# Changing a minibinder against a type II secretion protein

The target is the type II secretion system F family protein of Pediococcus acidilactici, possibly a single domain of it.

Target sequence: MAKLPTKYIRTTSTGKIPLADQAFIFSTMVDLLKMGISLRKSVDFIRIMRPSIAKPMQNVIEQLQRGQSFSAAFQPYVSTNIYYQLAIADQHGGLVRTLNTIAQIFTSQEQQRKNYGQ

Starting binder, 91 residues: SVAERLREALEEFAEKARRLEAEGKPPPEVAEPVILAARLYAYRLLKQGEEAAERALDLIESVNEKDPSIDELFDLIDELEEEVEAGEAAQ

The predicted pose of the binder on its target:
């Protein structure tokens, strides 16, 4: 019996979205949600504007369309700590406030890296 | 208010972008991302303050005063993004 290809064993551990891209995602989502744009439309905008992460954003859209929570849709792509913060917000409300907190942390870290790392 | 004038200018911009798409000038699925990008950057400039919002309004109105091409729509998006980035660097 021929063995299945094993070159895709890493698919269950798909890489996290790079931190700079997560900063873009979460800061942009905060602004779009405050403007009254739906979660799904906000993610779709990000998919179009940042092609390098279009595949994960498409997967998030599909999970949201199936009724998954925002935290569940993002779980493969973010750290466990970020996932737990999103999951708490899904259960107790305050998603926009939580996204803003996360986005500010990434933005502050990115500014410090540029200032000290070059 | 500057916010209300900006909203009205963005609605006119959206109409022009959709008209260009309906005429077959932009590729499909271009007008709505351009419209939303303009709304996003204008929103960010409004949060920076009245002077930044006035600059956004001036840029959008200058495009609205003419019959813009698709290239002029993208130029506006680039100019708005540059204004956002300039204000963010000052903070």
């Amino acid at each position: 019996m021929a063995k299945l290809p094993t070159k895709y064993i890493r698919t269950t551990s798909t890489g996290k979205i790079p931190l700079a891209d997560q900063a873009f995602i979460f800061s942009t989502m905060v602004d779009l949600l405050k403007m009254g744009i739906s979660l799904r439309k906000s993610v779709d905008f990000i998919r179009i504007m940042r092609p390098s992460i279009a595949k994960p954003m498409q997967n998030v859209i599909e999970q949201l369309q199936r009724g998954q929570s925002f935290s569940a849709a993002f779980q493969p792509y973010v750290s466990t700590n970020i996932y737990y913060q999103l999951a708490i917000a899904d259960q107790h409300g305050g998603l926009v406030r939580t996204l803003n907190t996360i986005a500010q942390i990434f933005t502050s870290q990115e500014q410090q890296r540029k200032n000290y790392g070059q | 208010s500057v916010a209300e004038r900006l909203r009205e200018a963005l609605e006119e911009f959206a109409e022009k972008a959709r008209r260009l798409e309906a005429e077959g000038k932009p590729p499909p699925e271009v007008a709505e991302p351009v419209i939303l990008a303009a709304r996003l950057y204008a929103y960010r400039l409004l949060k920076q303050g009245e002077e930044a919002a006035e600059r956004a309004l001036d840029l959008i109105e200058s495009v609205n005063e003419k019959d813009p091409s698709i290239d002029e729509l993208f130029d506006l998006i680039d100019e708005l993004e540059e204004e956002v980035e300039a204000g963010e660097a000052a903070q």

Every structure and every shift in binding described here comes from computation, with nothing measured in the laboratory.

## 1. How does the binder respond to p.Leu36Asn + p.Tyr41Ile?

This pair is predicted to impair binding severely relative to the reference, the best design so far, which here is the starting one. Both positions lie in binder helix 2, where Leu36 rests against the target's Leu32, Ile37 and Phe45 and Tyr41 only grazes its Met49. The variant has no reliable pose, and this trial cannot separate the two changes. Neither is kept.

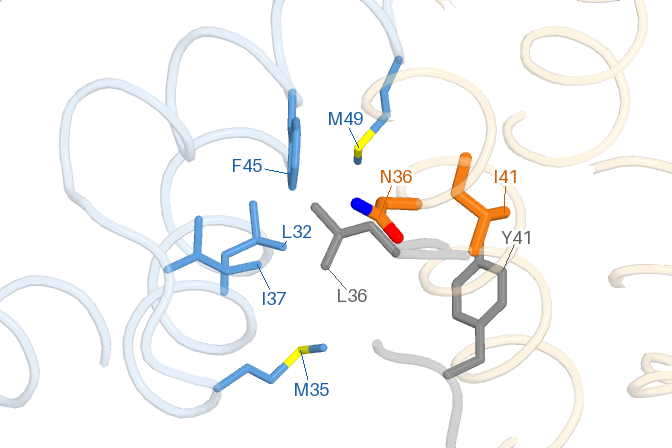
Close-up of p.Leu36Asn + p.Tyr41Ile, with old side chains in gray, new ones in orange, and target residues including Leu32, Ile37, Phe45 and Met49 in blue. The close-ups each come from a single predicted structure, whose polar contacts are dashed; the description keeps to bonds found in a majority of the models.

## 2. What does p.Leu36Asn do alone?

It too is predicted to impair binding severely, again leaving the binder's placement uncertain. Asparagine is close to leucine in size, but its amide needs hydrogen-bond partners that the target's Leu32, Ile37 and Phe45 side chains cannot supply. This change could therefore account for trial 1 by itself. Leu36 stays.

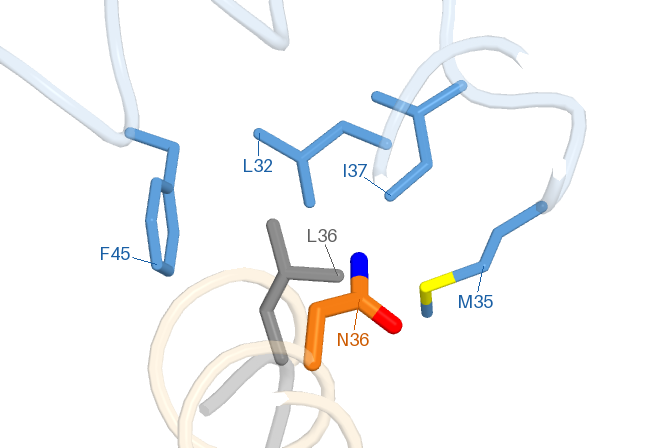
Position 36 with p.Leu36Asn, beside target Leu32, Met35, Ile37 and Phe45.

## 3. What is the effect of p.Leu40Trp?

The change is predicted to impair binding greatly, and no dependable pose emerges. One turn further along helix 2, the binder's Leu40 fits against target Asp31 and Phe45. Tryptophan is also hydrophobic, but its rigid double ring is probably too large for that space. The reference keeps leucine.

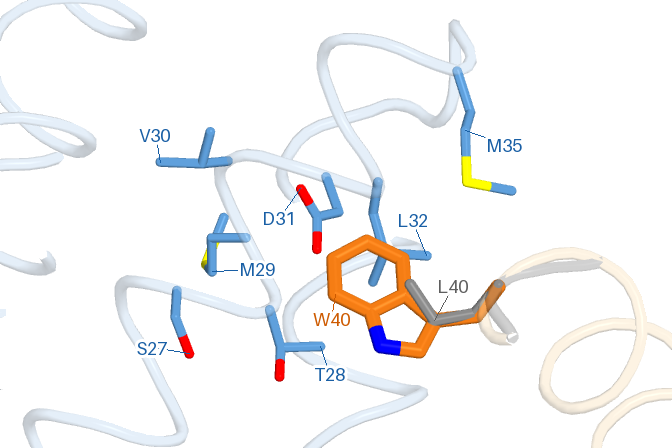
Overlay of p.Leu40Trp among target Thr28, Asp31, Leu32 and Met35.

## 4. How does p.Tyr43Val compare with the reference?

Valine is predicted to impair binding sharply, with no convincing arrangement of the complex. Binder Tyr43 extends from helix 2 to lie against target Asp31 and Met35. A short, branched side chain is unlikely to cover the same surface, and it also suits a helix less well. The change is dropped.

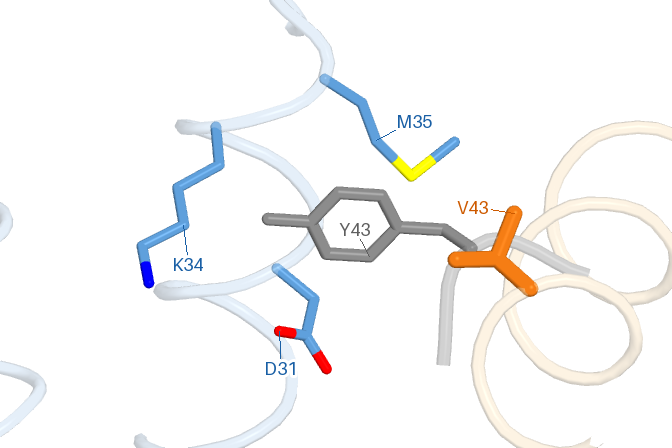
The p.Tyr43Val change near target Asp31, Lys34 and Met35.

## 5. What follows from p.Glu79Arg?

This charge reversal in binder helix 4 is predicted to improve binding. Neither the glutamate nor the arginine makes lasting contact with the target, so contacts do not explain the gain. Less repulsion within an acidic helix is one possibility. The variant becomes the reference.

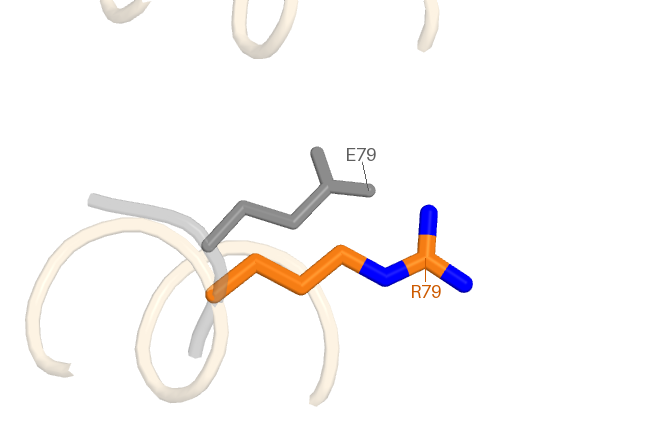
The p.Glu79Arg change, with no target residue near enough to be drawn.

## 6. What happens with p.Ala37Glu?

Glutamate is predicted to impair binding heavily, and the complex cannot be placed with confidence. In helix 2, the binder's Ala37 sets its methyl group against target Phe45. The replacement probably both crowds that ring and buries a charge without a partner. Ala37 remains.

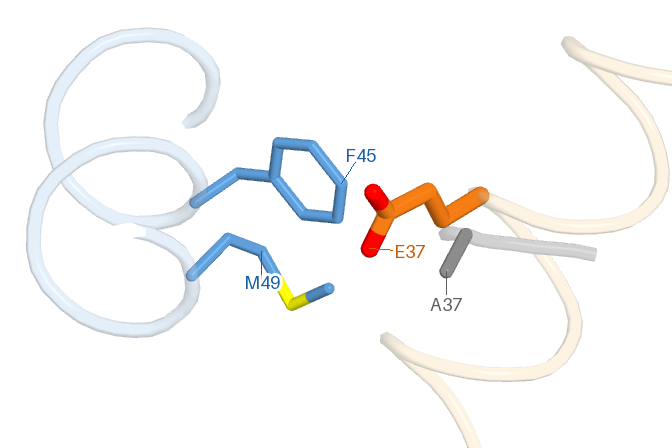
Overlay of p.Ala37Glu beside target Phe45 and Met49.

## 7. How does p.Pro33Asp + p.Ala37Gly fare?

Together they are predicted to impair binding severely, yielding no trustworthy pose. In helix 2 of the reference, Pro33 touches target Ile48 and Ala37 touches target Phe45. Aspartate brings charge to a nonpolar surface, while glycine removes a methyl group and tends to loosen helices. Either or both could be responsible, and both are discarded.

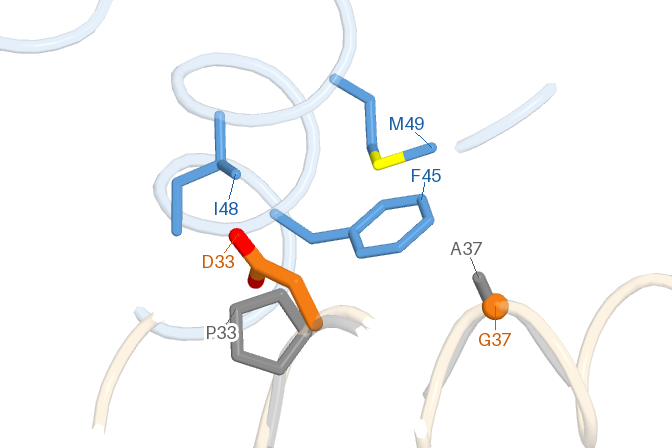
Overlay of p.Pro33Asp + p.Ala37Gly with target Phe45, Ile48 and Met49.

## 8. What does p.Pro33Phe do?

Phenylalanine is predicted to improve binding. Where the binder's proline touches only target Ile48, the new ring keeps that contact and also reaches Tyr8, Phe45 and Met49. It appears to fill a hydrophobic, partly aromatic patch that proline leaves largely uncovered. Phe33 joins Arg79 in the new reference.

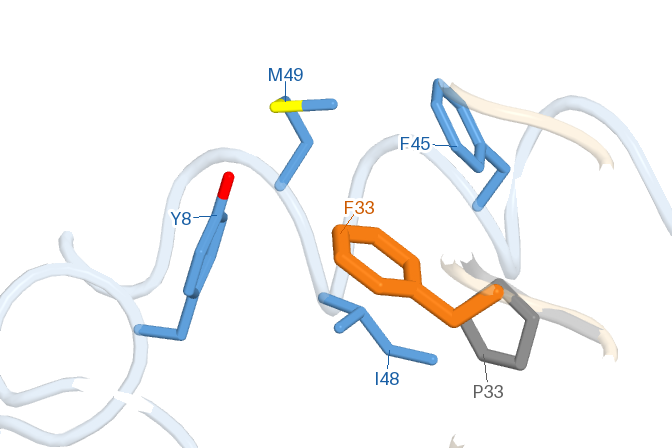
Overlay of p.Pro33Phe amid target Tyr8, Phe45, Ile48 and Met49.

## 9. What comes of p.Phe33Gln + p.Tyr41Trp?

The combination is predicted to impair binding greatly, and the pose becomes unreliable. Glutamine puts a polar group where binder Phe33 meets target Tyr8, Phe45, Ile48 and Met49, which seems a poor match. However, tryptophan also adds bulk where binder Tyr41 skims target Met49, so the cause is not isolated. The reference stands.

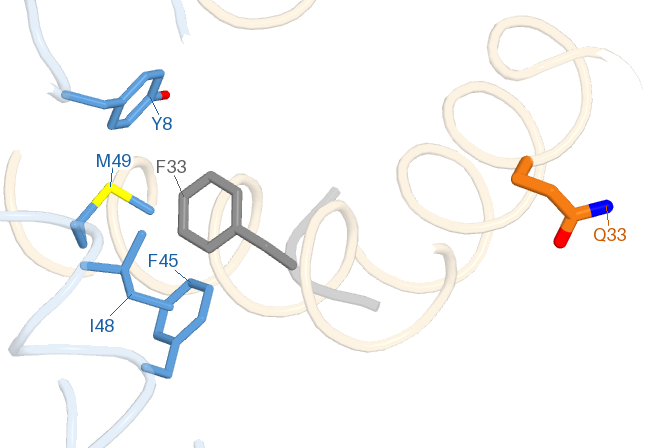
Overlay of p.Phe33Gln with target Tyr8, Phe45, Ile48 and Met49.

## 10. How does p.Lys47Met + p.Phe74Leu affect the complex?

These changes are predicted to impair binding sharply, with no credible pose. Binder Lys47, in helix 2, forms a salt bridge to target Asp31 that neutral methionine cannot make. Binder Phe74, in helix 4, lies against target Leu4, Pro5 and Tyr8, and leucine offers less surface for that job. Their shares of the loss are unknown, and neither is retained.

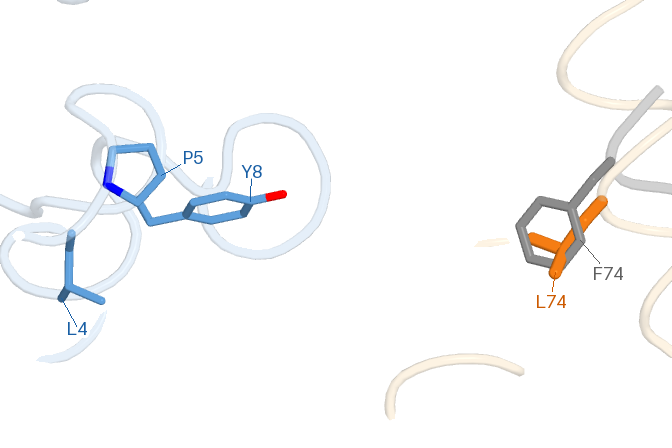
The p.Phe74Leu change next to target Leu4, Pro5 and Tyr8.

## 11. What results from p.Leu36Ile + p.Glu81Gln?

The pair is predicted to impair binding by a wide margin. Binder Ile36 still touches target Ile37 and Phe45 but loses Leu32, perhaps because it branches closer to the backbone. In helix 4, Gln81 gives up the glutamate's salt bridge to target Lys7.

The pose shifts, and binder Glu32 gains packing and a salt bridge with target Lys41, while binder Arg39 hydrogen-bonds to the backbone of target Met35. These additions evidently do not compensate, and the reference is unchanged.

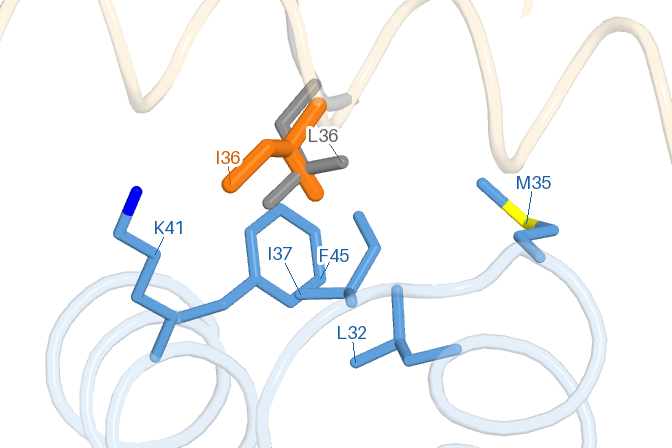
The p.Leu36Ile change with target Leu32, Ile37, Lys41 and Phe45.

## 12. What does the prediction say about p.Leu40Gln?

Glutamine is predicted to impair binding severely, leaving no well-defined pose. Binder Leu40 borders the target's charged Asp31, but it also rests on Phe45, where a polar amide is probably costly to bury. Taken with the tryptophan trial, this suggests that both size and hydrophobicity matter here. Leu40 is kept.

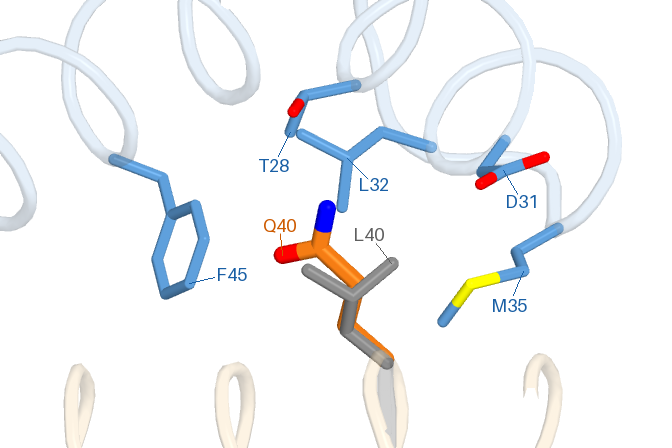
Overlay of p.Leu40Gln near target Thr28, Asp31, Leu32 and Phe45.

## 13. What does p.Glu81Gln do on its own?

It is predicted to leave binding essentially unchanged. The salt bridge from binder Glu81 to target Lys7 disappears and glutamine finds no stable contact, so that bridge seems to contribute little. This points to p.Leu36Ile as the likely main cause of the loss in trial 11. The reference keeps Glu81.

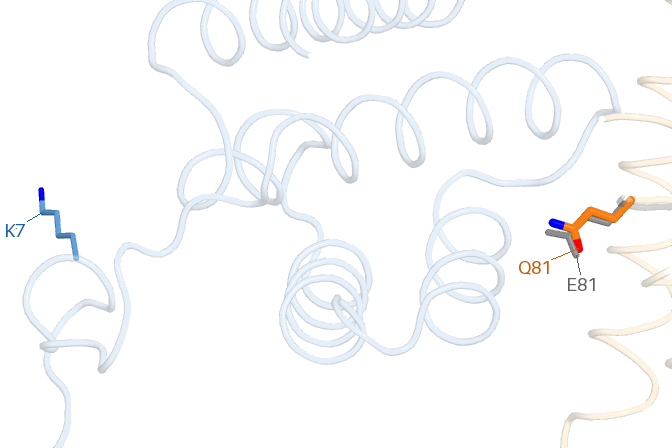
The p.Glu81Gln change beside target Lys7.

## 14. How does the design respond to p.Leu40Val + p.Arg44Ser?

This trial is predicted to impair binding heavily, and the binder's position is left in doubt. Valine shortens the side chain that meets target Asp31 and Phe45. One turn along helix 2, binder Arg44 hydrogen-bonds to target Thr28 and forms a salt bridge with Asp31, whereas serine is short and uncharged. Either change could explain the result, and neither goes forward.

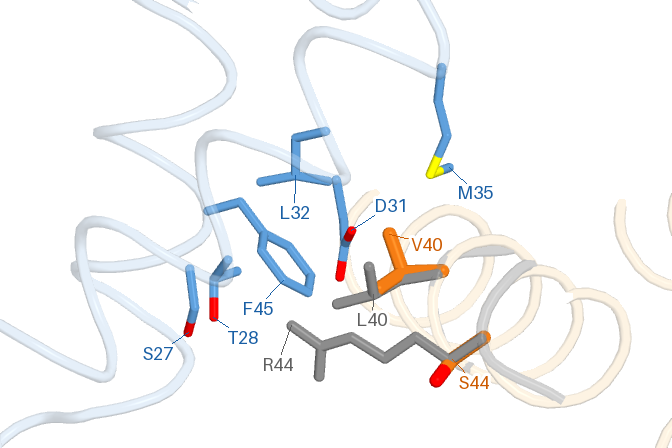
Overlay of p.Leu40Val + p.Arg44Ser with target Thr28, Asp31 and Phe45.

## 15. What is the outcome of p.Pro27Ser + p.Ile77Val?

The two together are predicted to improve binding. In a binder loop, Pro27 rests on target Ala2, which serine only brushes. In helix 4, isoleucine and valine alike make marginal contact with target Tyr8.

The new contacts appear elsewhere: binder Glu29 forms a salt bridge with target Arg47 and lies against Ile48, and binder Glu32 pairs with target Lys41. A more flexible loop may let the start of helix 2 settle, but neither change is tested alone. Both enter the reference.

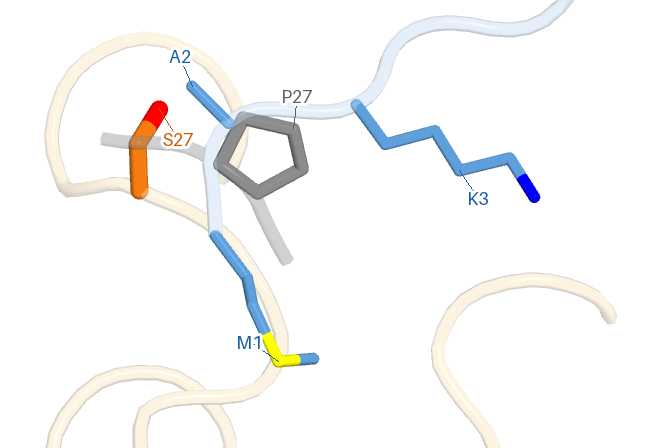
The p.Pro27Ser change near target Met1, Ala2 and Lys3.

## 16. What happens with p.Phe74Glu?

Glutamate is predicted to impair binding. It keeps none of the contacts that binder Phe74 makes with target Leu4, Pro5 and Tyr8, and the pose moves. Binder Val30 also parts from target Leu4, Phe33 from target Tyr8, and Asp78 from its salt bridge with target Lys7. The ring seems to hold the target's N-terminal segment against the binder, and it stays.

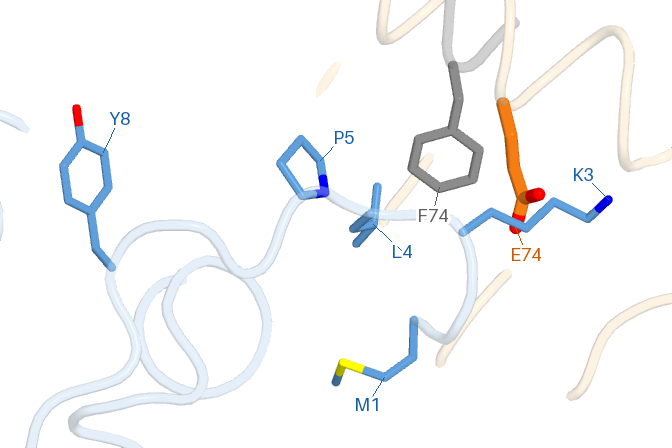
The p.Phe74Glu change with target Leu4, Pro5 and Tyr8.

## 17. How does p.Lys25Met + p.Phe74Leu compare?

This pair is predicted to impair binding greatly. In the binder's loop, Met25 loses the lysine's faint contact with target Met1. Leu74, although hydrophobic, has no persistent target contact, and binder Val30, Phe33 and Asp78 lose the same partners as in trial 16. That repetition suggests position 74 needs the ring's size or shape, though Met25 may contribute to the loss. Both changes are set aside.

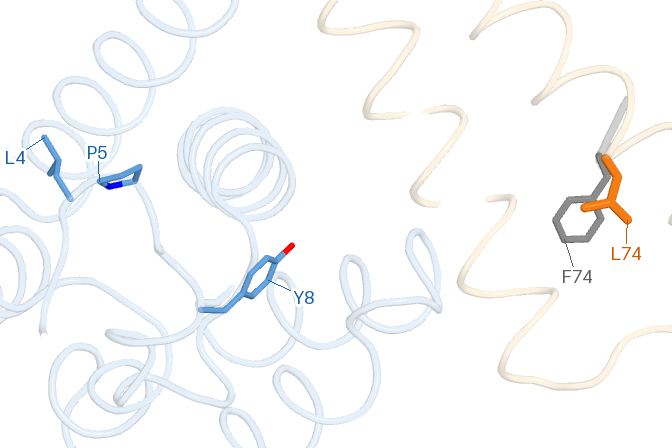
Position 74 with p.Phe74Leu, facing target Leu4, Pro5 and Tyr8.

## 18. What is the effect of p.Arg39Glu?

Reversing this charge in helix 2 is predicted to impair binding. Binder Arg39 lies along target Met35, while the shorter glutamate hardly reaches it. Arginine has no salt bridge to the target here, so reduced packing is a plausible cause, although charge may matter too. Arg39 is retained.

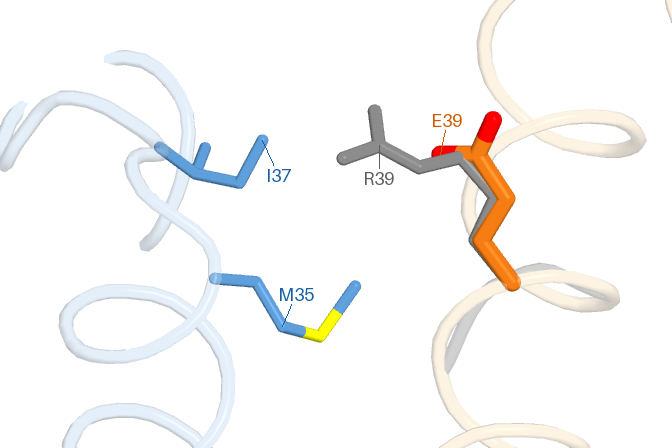
The p.Arg39Glu change beside target Met35 and Ile37.

## 19. What follows from p.Tyr43Arg?

Arginine is predicted to impair binding sharply. Binder Tyr43 rests on target Asp31 and Met35. Its replacement keeps Met35 and makes a salt bridge to Asp31, but it also presses against target Lys34, bringing positive charges together. Further away, binder Glu29 loses target Arg47 and Ile48. Repulsion may offset the new bridge, and since valine also fares poorly, the ring itself probably matters. The reference keeps Tyr43.

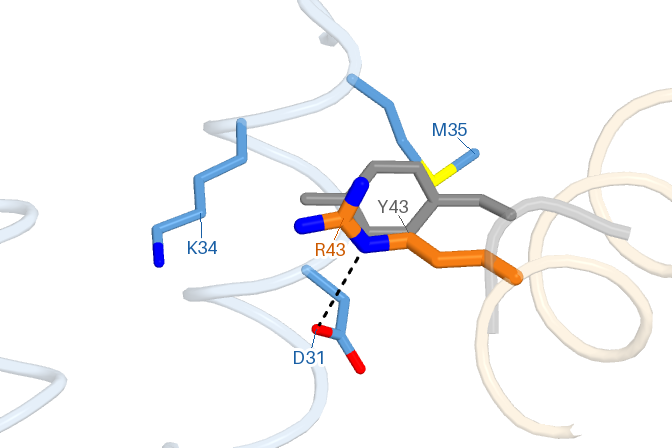
The p.Tyr43Arg change among target Asp31, Lys34 and Met35.

## The final design and what the target favors

The best design carries p.Pro27Ser + p.Pro33Phe + p.Ile77Val + p.Glu79Arg. These changes are predicted to improve binding greatly over the start, and the modelled interface is a confident one.

Final sequence: SVAERLREALEEFAEKARRLEAEGKPSPEVAEFVILAARLYAYRLLKQGEEAAERALDLIESVNEKDPSIDELFDLVDRLEEEVEAGEAAQ

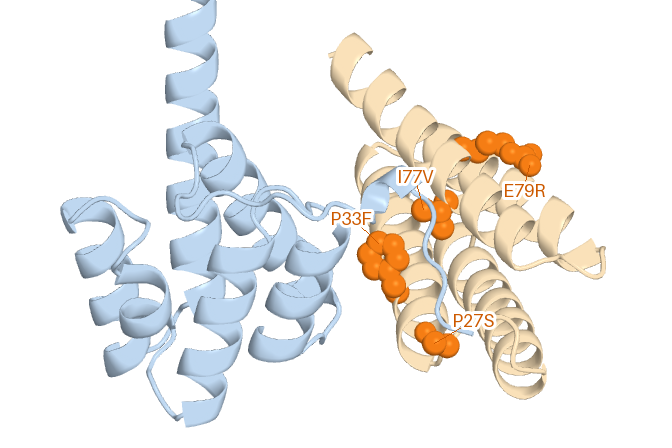
The whole final complex, with the target in pale blue, the binder in pale orange, and side chains that differ from the start as orange spheres.

The predictions favor a closely fitted hydrophobic face on binder helix 2, centered on target Phe45. This means a large aromatic residue at 33, reaching target Tyr8, Ile48 and Met49, along with leucine at 36 and 40 and a small alanine at 37. Beside these, a long side chain at 39 and tyrosine at 43 cover target Met35. From helix 4, Phe74 appears to secure target Leu4, Pro5 and Tyr8, with binder Val30 also touching Leu4.

Complementary charges surround this core. Binder Arg44 and Lys47 meet target Asp31, while binder Glu29, Glu32 and Asp78 meet target Arg47, Lys41 and Lys7, respectively. None of these is tested alone, and the neutral result at Glu81 shows that a salt bridge can be dispensable. Ser27, Val77 and Arg79 are worth keeping, though their benefit is not explained by their own contacts.

The predictions argue against polar or charged groups in the hydrophobic core, extra bulk at 40, isoleucine at 36, glutamate at 39, and loss of the rings at 43 and 74. They also caution against a positive charge at 43, where reaching target Asp31 brings it close to Lys34.